The binder covers a mostly helical patch on a thioredoxin family protein from a Bacteroidota bacterium, together with a neighbouring strand and nearby loops. The patch mixes hydrophobic side chains with polar and charged ones.

Target sequence: MKKGIIILLWIVLMPANSCRTGDPNDAGIFVADADYIQIVLFHLEQRCESCNAVENETLWLLEEEYSEEVLSGELRFIPLNFQTESGKKAARLLRASGQTLFVVKGDSIEDLTSPAFMYASTHPDYYQEALRTVLDKYLE

Starting binder, a 72-residue miniprotein: PLSEYVREFIIFVIERLMRQYVENGEDEEELFDRFMKMANKLGVSDEEGEDFWEEYAPKYEEEFKKEKAERQ

Co-folded model of the target and the binder:
């Protein structure tokens, strides 16, 4: 049991200069025809509870079962606010017309919008199984 | 050195955990411990992980408290 206040007392020891050194180039950005897997969540500026559930359950699945693929760069989760410039570009490329969840590798697109938004909040295992099935297929 | 994507992924995790903290009243210390476990799997040291948390968690806490207050 450790308190965050104690961590703040040691803040002077942190290397603060590394947190903004790189310009985000393709991190968190959809890349057409990438040879790695992109899980793309299109959401509005104001997220609803179901969007939050989809994000949470996706991150937890990746943490629990796909951390090696995240580390290697084979798999990326890309939540995009499609009201932003980068989100609009990705939405045009993927022909997204609202809140959606896609799994993309190269020119292959799997649309998991229905299981994501139907189940992430109420039956997260159902959503995670649908996602796992597609991820395992694309990793083979 | 962390890849740019792993760095962004770690920041996304902090965002999600702070949303759970603000929206659901979950235990911040448990969320921090979960964050550190995941960050260590991705090659982030304890010190780096604490630095990421200290930089980003308060920003997200403030943002999400504003969002919650605006809904009321």
């Amino acid at each position: 049991m450790k308190k965050g206040i104690i961590i703040l007392l040691w803040i002077v020891l942190m290397p603060a200069n590394s947190c903004r050194t790189g310009d985000p180039n393709d991190a968190g950005i959809f890349v057409a025809d990438a040879d790695y897997i992109q899980i793309v969540l299109f959401h509005l500026e104001q997220r609803c509870e179901s969007c939050n559930a989809v994000e949470n359950e996706t991150l937890w699945l990746l943490e629990e079962e796909y951390s090696e693929e995240v580390l290697s760069g084979e798999l990326r989760f890309i939540p995009l606010n499609f009201q932003t410039e980068s989100g609009k570009k990705a939405a045009r490329l993927l022909r997204a017309s609202g809140q959606t969840l896609f799994v993309v590798k190269g020119d292959s697109i799997e649309d998991l919008t229905s299981p994501a938004f139907m189940y992430a909040s109420t039956h997260p295992d159902y959503y995670q199984e649908a996602l796992r099935t597609v991820l395992d297929k694309y990793l083979e | 050195p962390l890849s740019e994507y792993v760095r962004e992924f770690i920041i996304f995790v902090i965002e999600r955990l702070m949303r759970q903290y603000v929206e659901n009243g979950e235990d911040e210390e448990e969320l921090f411990d979960r964050f550190m476990k995941m960050a260590n799997k991705l090659g982030v040291s304890d010190e780096e992980g604490e630095d990421f948390w200290e930089e980003y968690a308060p920003k997200y806490e403030e943002e999400f408290k504003k969002e919650k207050a605006e809904r009321q």

Every structure and every effect on binding here is a computational call on a predicted interface, not a measurement.

At the outset, the binder's first helix lies across target Leu59, Leu62, Val70 and Pro79 and reaches the polar residues Asn52, Glu55 and Asn56. Its second helix meets target Trp60, Glu63 and Leu71. Each mutant is made from the working design, the best binder so far, and judged against it. Swaps always name binder residues.

## Mutant 1

Problem: Does the p.Lys59Arg mutant lose affinity for the target?

Solution: No, predicted affinity is preserved. Binder position 59, in the third helix, has no lasting contact with the target as either lysine or arginine. The binder shifts, bringing its Lys41 into a salt bridge with target Glu63 and its Glu8 near the like-charged target Asp23. These effects may offset each other. The working design stays as it is.

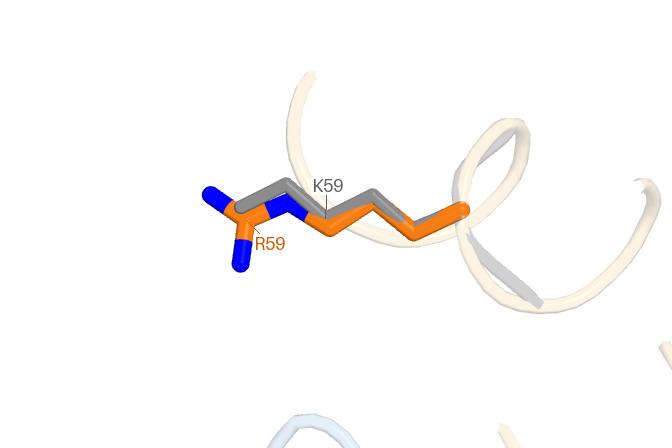
The p.Lys59Arg site, with the old binder laid onto the new pose and no target residue near enough to draw; close-ups show old side chains in gray, new ones in orange and target residues in blue. The close-ups each come from a single predicted structure, whose polar contacts are dashed; some don't hold up in repeat predictions, and the text doesn't count them.

## Mutant 2

Problem: Suppose someone swaps in p.Phe9Ile, p.Phe12Glu and p.Glu50Pro. Is that an upgrade for binding?

Solution: No, a large predicted downgrade, with no reliable placement on the target. In the working design's first helix, Phe9 rests on target Leu59, Leu62 and Val70, and Phe12 on target Pro79. Shrinking one and charging the other plausibly spoils this hydrophobic contact. Binder Glu50 has no regular target partner, but proline could disturb the third helix. The blame cannot be divided, and all three swaps are dropped.

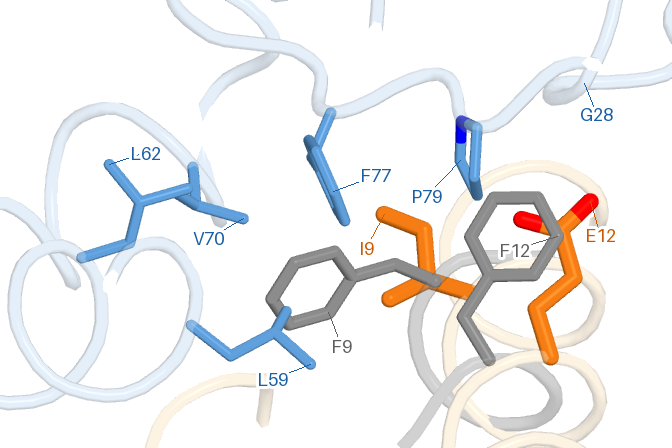
The p.Phe12Glu and p.Phe9Ile swaps with target Leu59, Leu62, Val70, Phe77 and Pro79.

## Mutant 3

Problem: Is the p.Phe9His mutant worse at binding than the working design?

Solution: Yes, it is predicted to be far worse, and its position on the target becomes uncertain. Histidine keeps a ring, but a smaller, polar one whose nitrogens need hydrogen-bond partners. Target Leu59, Leu62 and Val70 have none to offer on their side chains, which suggests that this spot needs a hydrophobic residue. The binder keeps Phe9.

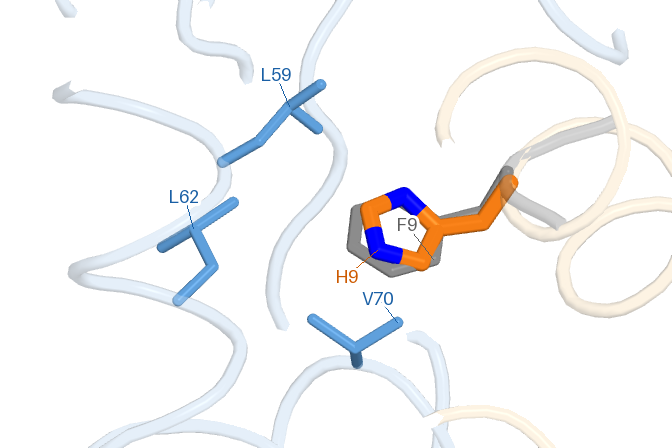
The p.Phe9His mutant laid onto the earlier pose, with target Leu59, Leu62 and Val70.

## Mutant 4

Problem: What is the call on p.Arg7Trp with p.Leu42Tyr: keep, cut or indifferent?

Solution: Cut; predicted binding worsens sharply, and no dependable complex emerges. Leu42, in the binder's second helix, sits against target Ser67, Val70 and Leu71, where tyrosine may be too bulky. Arg7, in the first helix, does not regularly touch the target, though its replacement could also contribute.

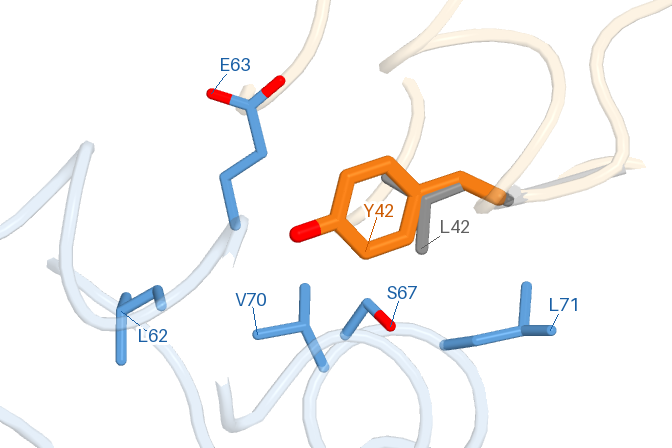
The p.Leu42Tyr swap with target Leu62, Glu63, Ser67, Val70 and Leu71.

## Mutant 5

Problem: Should I worry that p.Arg16Gln with p.Arg34Tyr might wreck binding?

Solution: Yes, binding is predicted to worsen greatly, with no trustworthy pose. Arg16, in the binder's first helix, hydrogen-bonds to target Asn52 and Asn56 and pairs with Glu55. Arg34, in the second, lies on target Trp60 and pairs with Glu63 and Glu64. Neutral replacements cannot form those salt bridges, although this mutant cannot show whether charge or fit is the trouble. Both swaps are discarded.

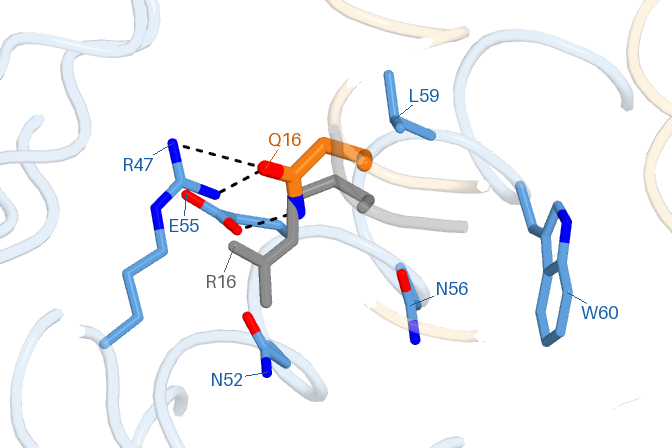
The p.Arg16Gln swap with target Arg47, Asn52, Glu55, Asn56, Leu59 and Trp60.

## Mutant 6

Problem: Does the mutant carrying p.Val13Tyr, p.Arg16Met and p.Arg34His lose affinity?

Solution: No, computed affinity holds about level. Both arginines' salt bridges vanish, and binder His34 makes no persistent contact. However, in a shifted pose, binder Tyr13 covers target Leu59, Trp60 and Glu63, where valine only grazed Trp60. Binder Met16 lies on target Asn56, Leu59 and Trp60, and binder Lys41 pairs with target Glu63. The new contacts seem to compensate for the lost ones. The working design is unchanged.

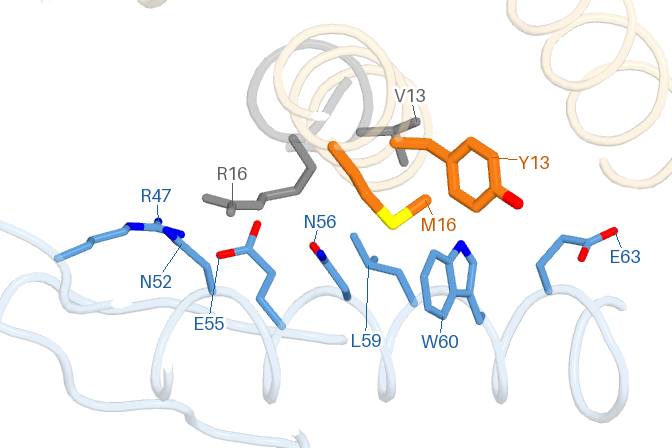
The p.Arg16Met and p.Val13Tyr swaps with target Arg47, Glu55, Asn56, Leu59, Trp60 and Glu63.

## Mutant 7

Problem: Would swapping in p.Glu55Arg, p.Tyr56His and p.Arg71His be an upgrade?

Solution: No, a predicted downgrade, and the docking becomes unreliable. All three sit in the binder's third helix. Its Glu55 and Tyr56 have no lasting target contacts, and its Arg71 only brushes target Gln46, so the contacts do not explain the loss. None is kept.

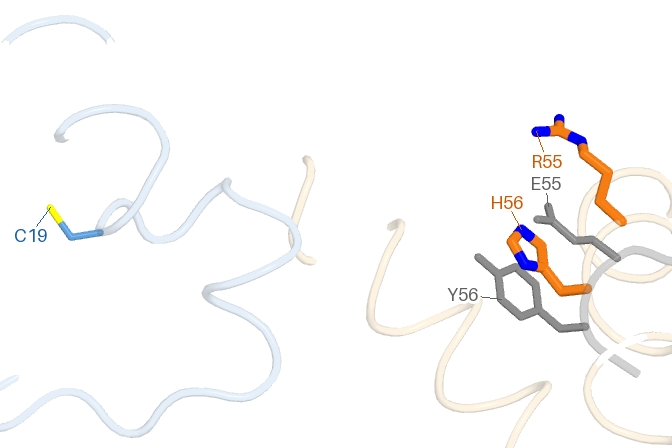
The p.Tyr56His and p.Glu55Arg swaps with target Cys19.

## Mutant 8

Problem: Is the mutant with p.Val6Phe, p.Glu15Asp and p.Glu50Ser a worse binder than the working design?

Solution: Yes, much worse in the prediction, with no credible placement. Val6, in the binder's first helix, nestles against target Leu71, and a phenyl ring might not fit there. Aspartate at binder position 15 retains a negative charge that already sits near target Glu55, while position 50 has no regular target partner. Crowding is a plausible but unisolated cause, and the set is dropped.

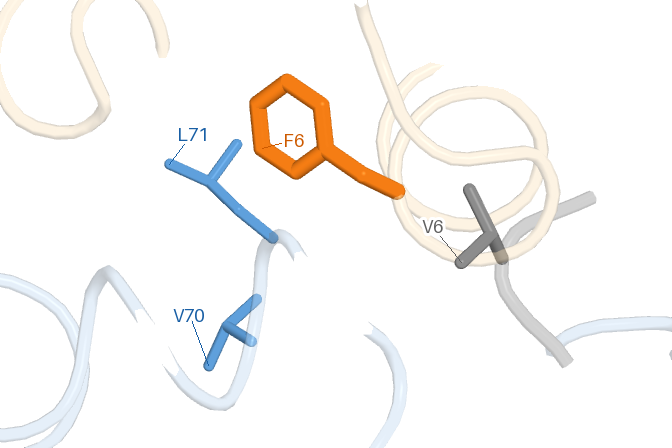
The p.Val6Phe swap with target Val70 and Leu71.

## Mutant 9

Problem: Keep, cut or indifferent: where does p.Phe12Ala fall?

Solution: Cut; modelled binding drops steeply, and the binder finds no convincing pose. Its Phe12 lies against Pro79 on the target's strand. Alanine's lone methyl group probably cannot reach that far, so the position appears to need more hydrophobic bulk than alanine supplies.

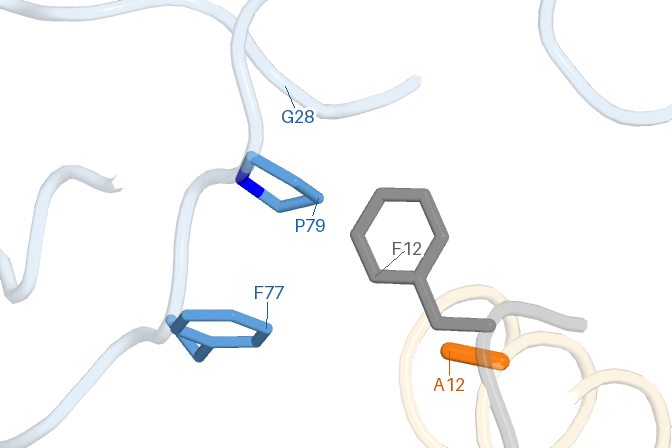
The p.Phe12Ala swap with target Gly28, Phe77 and Pro79.

## Mutant 10

Problem: I'm worried that p.Gly43Lys might wreck binding. Should I be?

Solution: No, it is predicted to enhance it. Gly43, in the loop after the binder's second helix, has no lasting target contact. Lysine reaches target Leu71, presumably using the hydrocarbon part of its side chain. The pose shifts, and binder Lys41 now leans on target Glu63 and forms a salt bridge with it. That bridge also appears in mutants 1 and 6 without a net gain, so it is unlikely to be the whole explanation. This mutant becomes the working design.

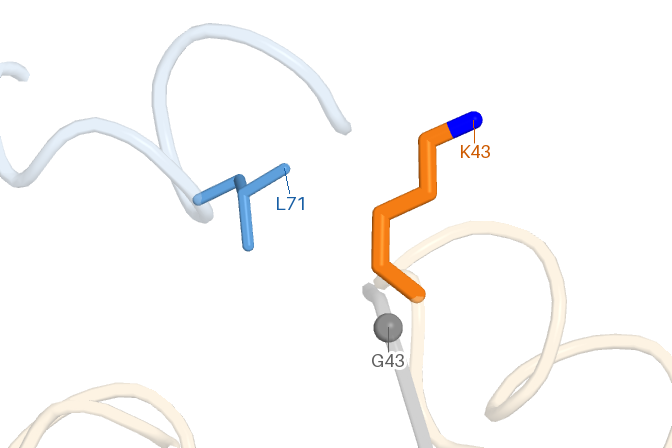
The p.Gly43Lys swap with target Leu71.

## Mutant 11

Problem: Does combining p.Tyr5Leu, p.Phe12Ile and p.Lys41Leu cost affinity?

Solution: Yes, much of the predicted affinity is lost, along with any reliable pose. In the working design, Tyr5 of the first helix rests on target Arg76 and hydrogen-bonds to the backbone of Phe77. Binder Phe12 now spans target Glu55, Leu59, Phe77 and Pro79, and binder Lys41 pairs with target Glu63. Leucine side chains can supply neither the hydrogen bond nor the salt bridge, which may explain the loss, but no swap is isolated. The mutant is set aside.

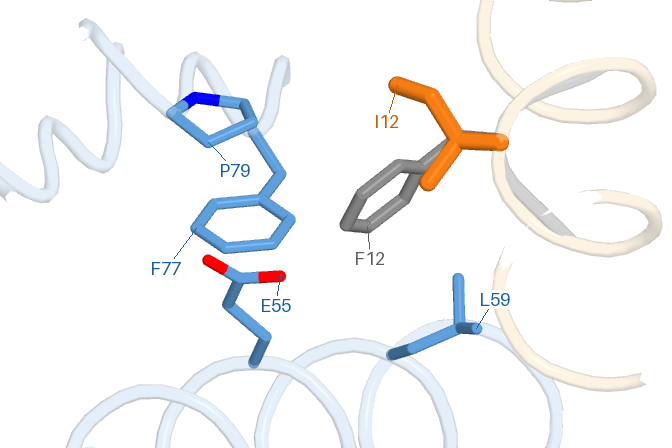
The p.Phe12Ile swap, with the mutant laid onto the earlier pose, beside target Glu55, Leu59, Phe77 and Pro79.

## Mutant 12

Problem: Suppose p.Arg16Met and p.Leu42Phe go in together. Is that an upgrade?

Solution: No, the prediction is a downgrade. Binder Met16 touches target Glu55, Asn56 and Leu59 but gives up arginine's hydrogen bonds and salt bridge. Binder Phe42 keeps leucine's contacts with target Ser67 and Val70 and adds Glu63, a poor partner for a hydrophobic ring. Unlike in mutant 6, there is no Tyr13 on the binder to help compensate. Either swap could be responsible, and neither stays.

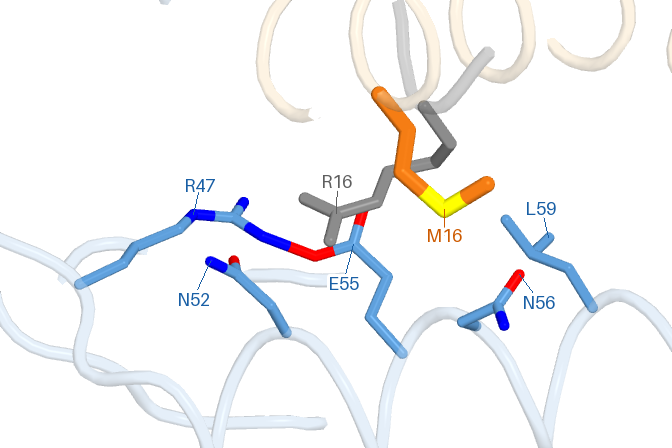
The p.Arg16Met swap with target Arg47, Asn52, Glu55, Asn56 and Leu59.

## Mutant 13

Problem: Does p.Arg16Gln on its own bind worse than the working design?

Solution: Yes, it is predicted to bind worse. Glutamine removes a positive charge from beside target Arg47, but here it touches only target Leu59. The hydrogen bonds to target Asn52 and Asn56 and the salt bridge to Glu55 disappear. In this setting, relieving the repulsion apparently does not repay those losses, so Arg16 remains in the working design.

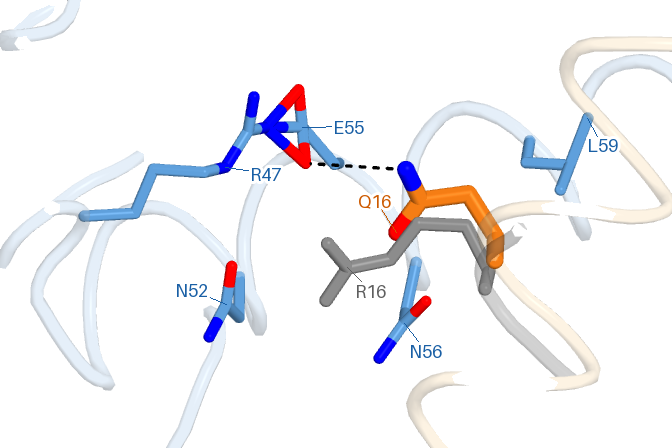
The p.Arg16Gln swap with target Arg47, Asn52, Glu55, Asn56 and Leu59.

## Mutant 14

Problem: Give a call on p.Arg7Gln with p.Arg16Thr: keep, cut or indifferent?

Solution: Indifferent; predicted binding is flat. Binder position 7 still has no regular target partner. Binder Thr16 loses arginine's polar bonds but sits against target Asn56 and Leu59, while binder Lys41 gains a hydrogen bond to the backbone of target Glu63. Arginine at position 16 thus looks replaceable when other contacts make up for it. The working design stands.

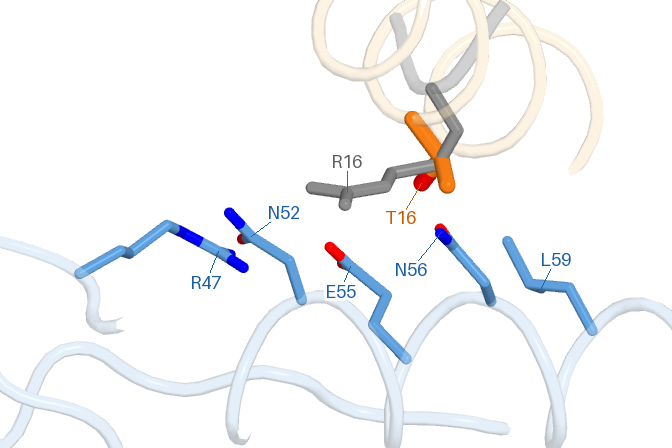
The p.Arg16Thr swap with target Arg47, Asn52, Glu55, Asn56 and Leu59.

## Mutant 15

Problem: Is there reason to fear that p.Phe12Leu with p.Lys43Val will wreck binding?

Solution: Yes, binding is predicted to worsen severely, and the complex cannot be placed with confidence. Leucine may fit less well where binder Phe12 meets target Glu55, Leu59, Phe77 and Pro79. Valine may be too short to reach target Leu71 as Lys43 does, and could strain the binder's loop. The effects cannot be separated, and both swaps are dropped.

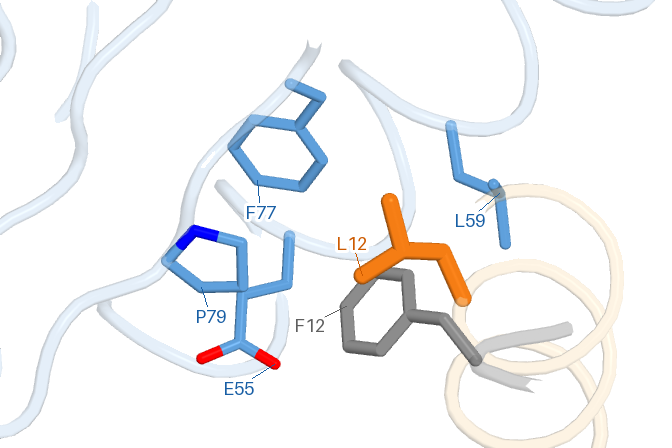
The p.Phe12Leu swap, with the mutant laid onto the earlier pose, beside target Glu55, Leu59, Phe77 and Pro79.

## Mutant 16

Problem: Does the mutant with p.Leu2Ile and p.Gln20Asn lose affinity?

Solution: No, it gains a great deal of predicted affinity. Gln20, in the binder's first helix, only skims target Trp60, whereas the shorter asparagine hydrogen-bonds to target Asn56. Binder Lys41 also bonds to the backbone of target Glu63 and touches Ser67. Position 2, in the binder's opening loop, has no lasting contact before or after. The new amide pairing is the more visible explanation, though neither swap is tested alone. Both enter the working design.

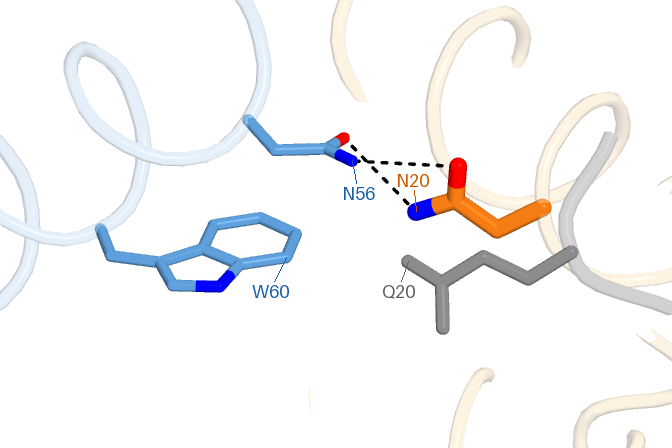
The p.Gln20Asn swap with target Asn56 and Trp60.

## Mutant 17

Problem: Suppose someone swaps in p.Tyr5Asn, p.Phe12Ile and p.Arg16Gln. Would binding get an upgrade?

Solution: Yes, a predicted upgrade. Binder Asn5 stays against target Arg76 and trades tyrosine's backbone hydrogen bond at target Phe77 for one at Val70. Binder Ile12 covers less than phenylalanine but holds on to target Phe77 and Pro79. Binder Gln16 gives up the salt bridge to target Glu55 and the bond to Asn52, yet hydrogen-bonds to Arg47 and Asn56. Binder Arg19 now rests on target Arg47 as well.

Ile12 is part of a predicted loss in mutant 11, as is Gln16 in mutants 5 and 13, so their value seems to depend on the surrounding residues. All three swaps are carried forward.

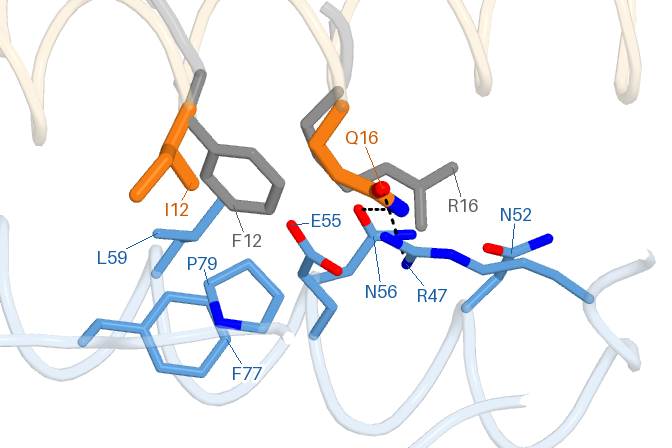
The p.Arg16Gln and p.Phe12Ile swaps with target Arg47, Asn52, Glu55, Asn56, Leu59, Phe77 and Pro79.

## The resulting design

Mutant 17 is the best overall, with a confidently modelled interface and far better predicted binding than the starting binder. It carries p.Leu2Ile, p.Tyr5Asn, p.Phe12Ile, p.Arg16Gln, p.Gln20Asn and p.Gly43Lys.

Final sequence: PISENVREFIIIVIEQLMRNYVENGEDEEELFDRFMKMANKLKVSDEEGEDFWEEYAPKYEEEFKKEKAERQ

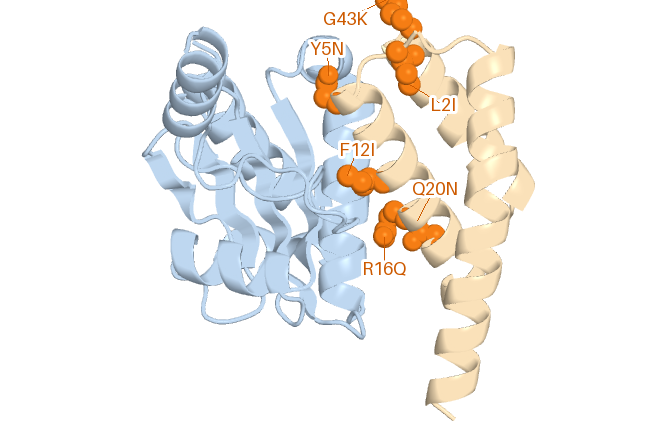
The whole final complex, with the target in pale blue, the binder in pale orange and side chains that differ from the start as orange spheres.

## What this target wants

The predictions favor a hydrophobic centre. Binder Phe9 fills the patch at target Leu59, Leu62 and Val70. Position 12 needs a sizeable nonpolar side chain against target Phe77 and Pro79: phenylalanine or, with suitable neighbours, isoleucine. Binder Val6, Leu42 and Lys43 gather around target Leu71, while binder Leu17 and Arg34 cover target Trp60.

Around that centre, they favor well-placed polar groups. Binder Asn20 and Gln16 bond to target Asn56, with Gln16 also reaching target Arg47, although what suits position 16 varies with context. Binder Asn5 bonds to the target's backbone, and binder Lys41 supplies a positive charge for target Glu63.

The clearest things to avoid are histidine at binder position 9 and alanine at 12. Aromatic rings at 6 or 42 and the removal of either Lys41 or Lys43 are also suspect, but that evidence comes only from combined swaps.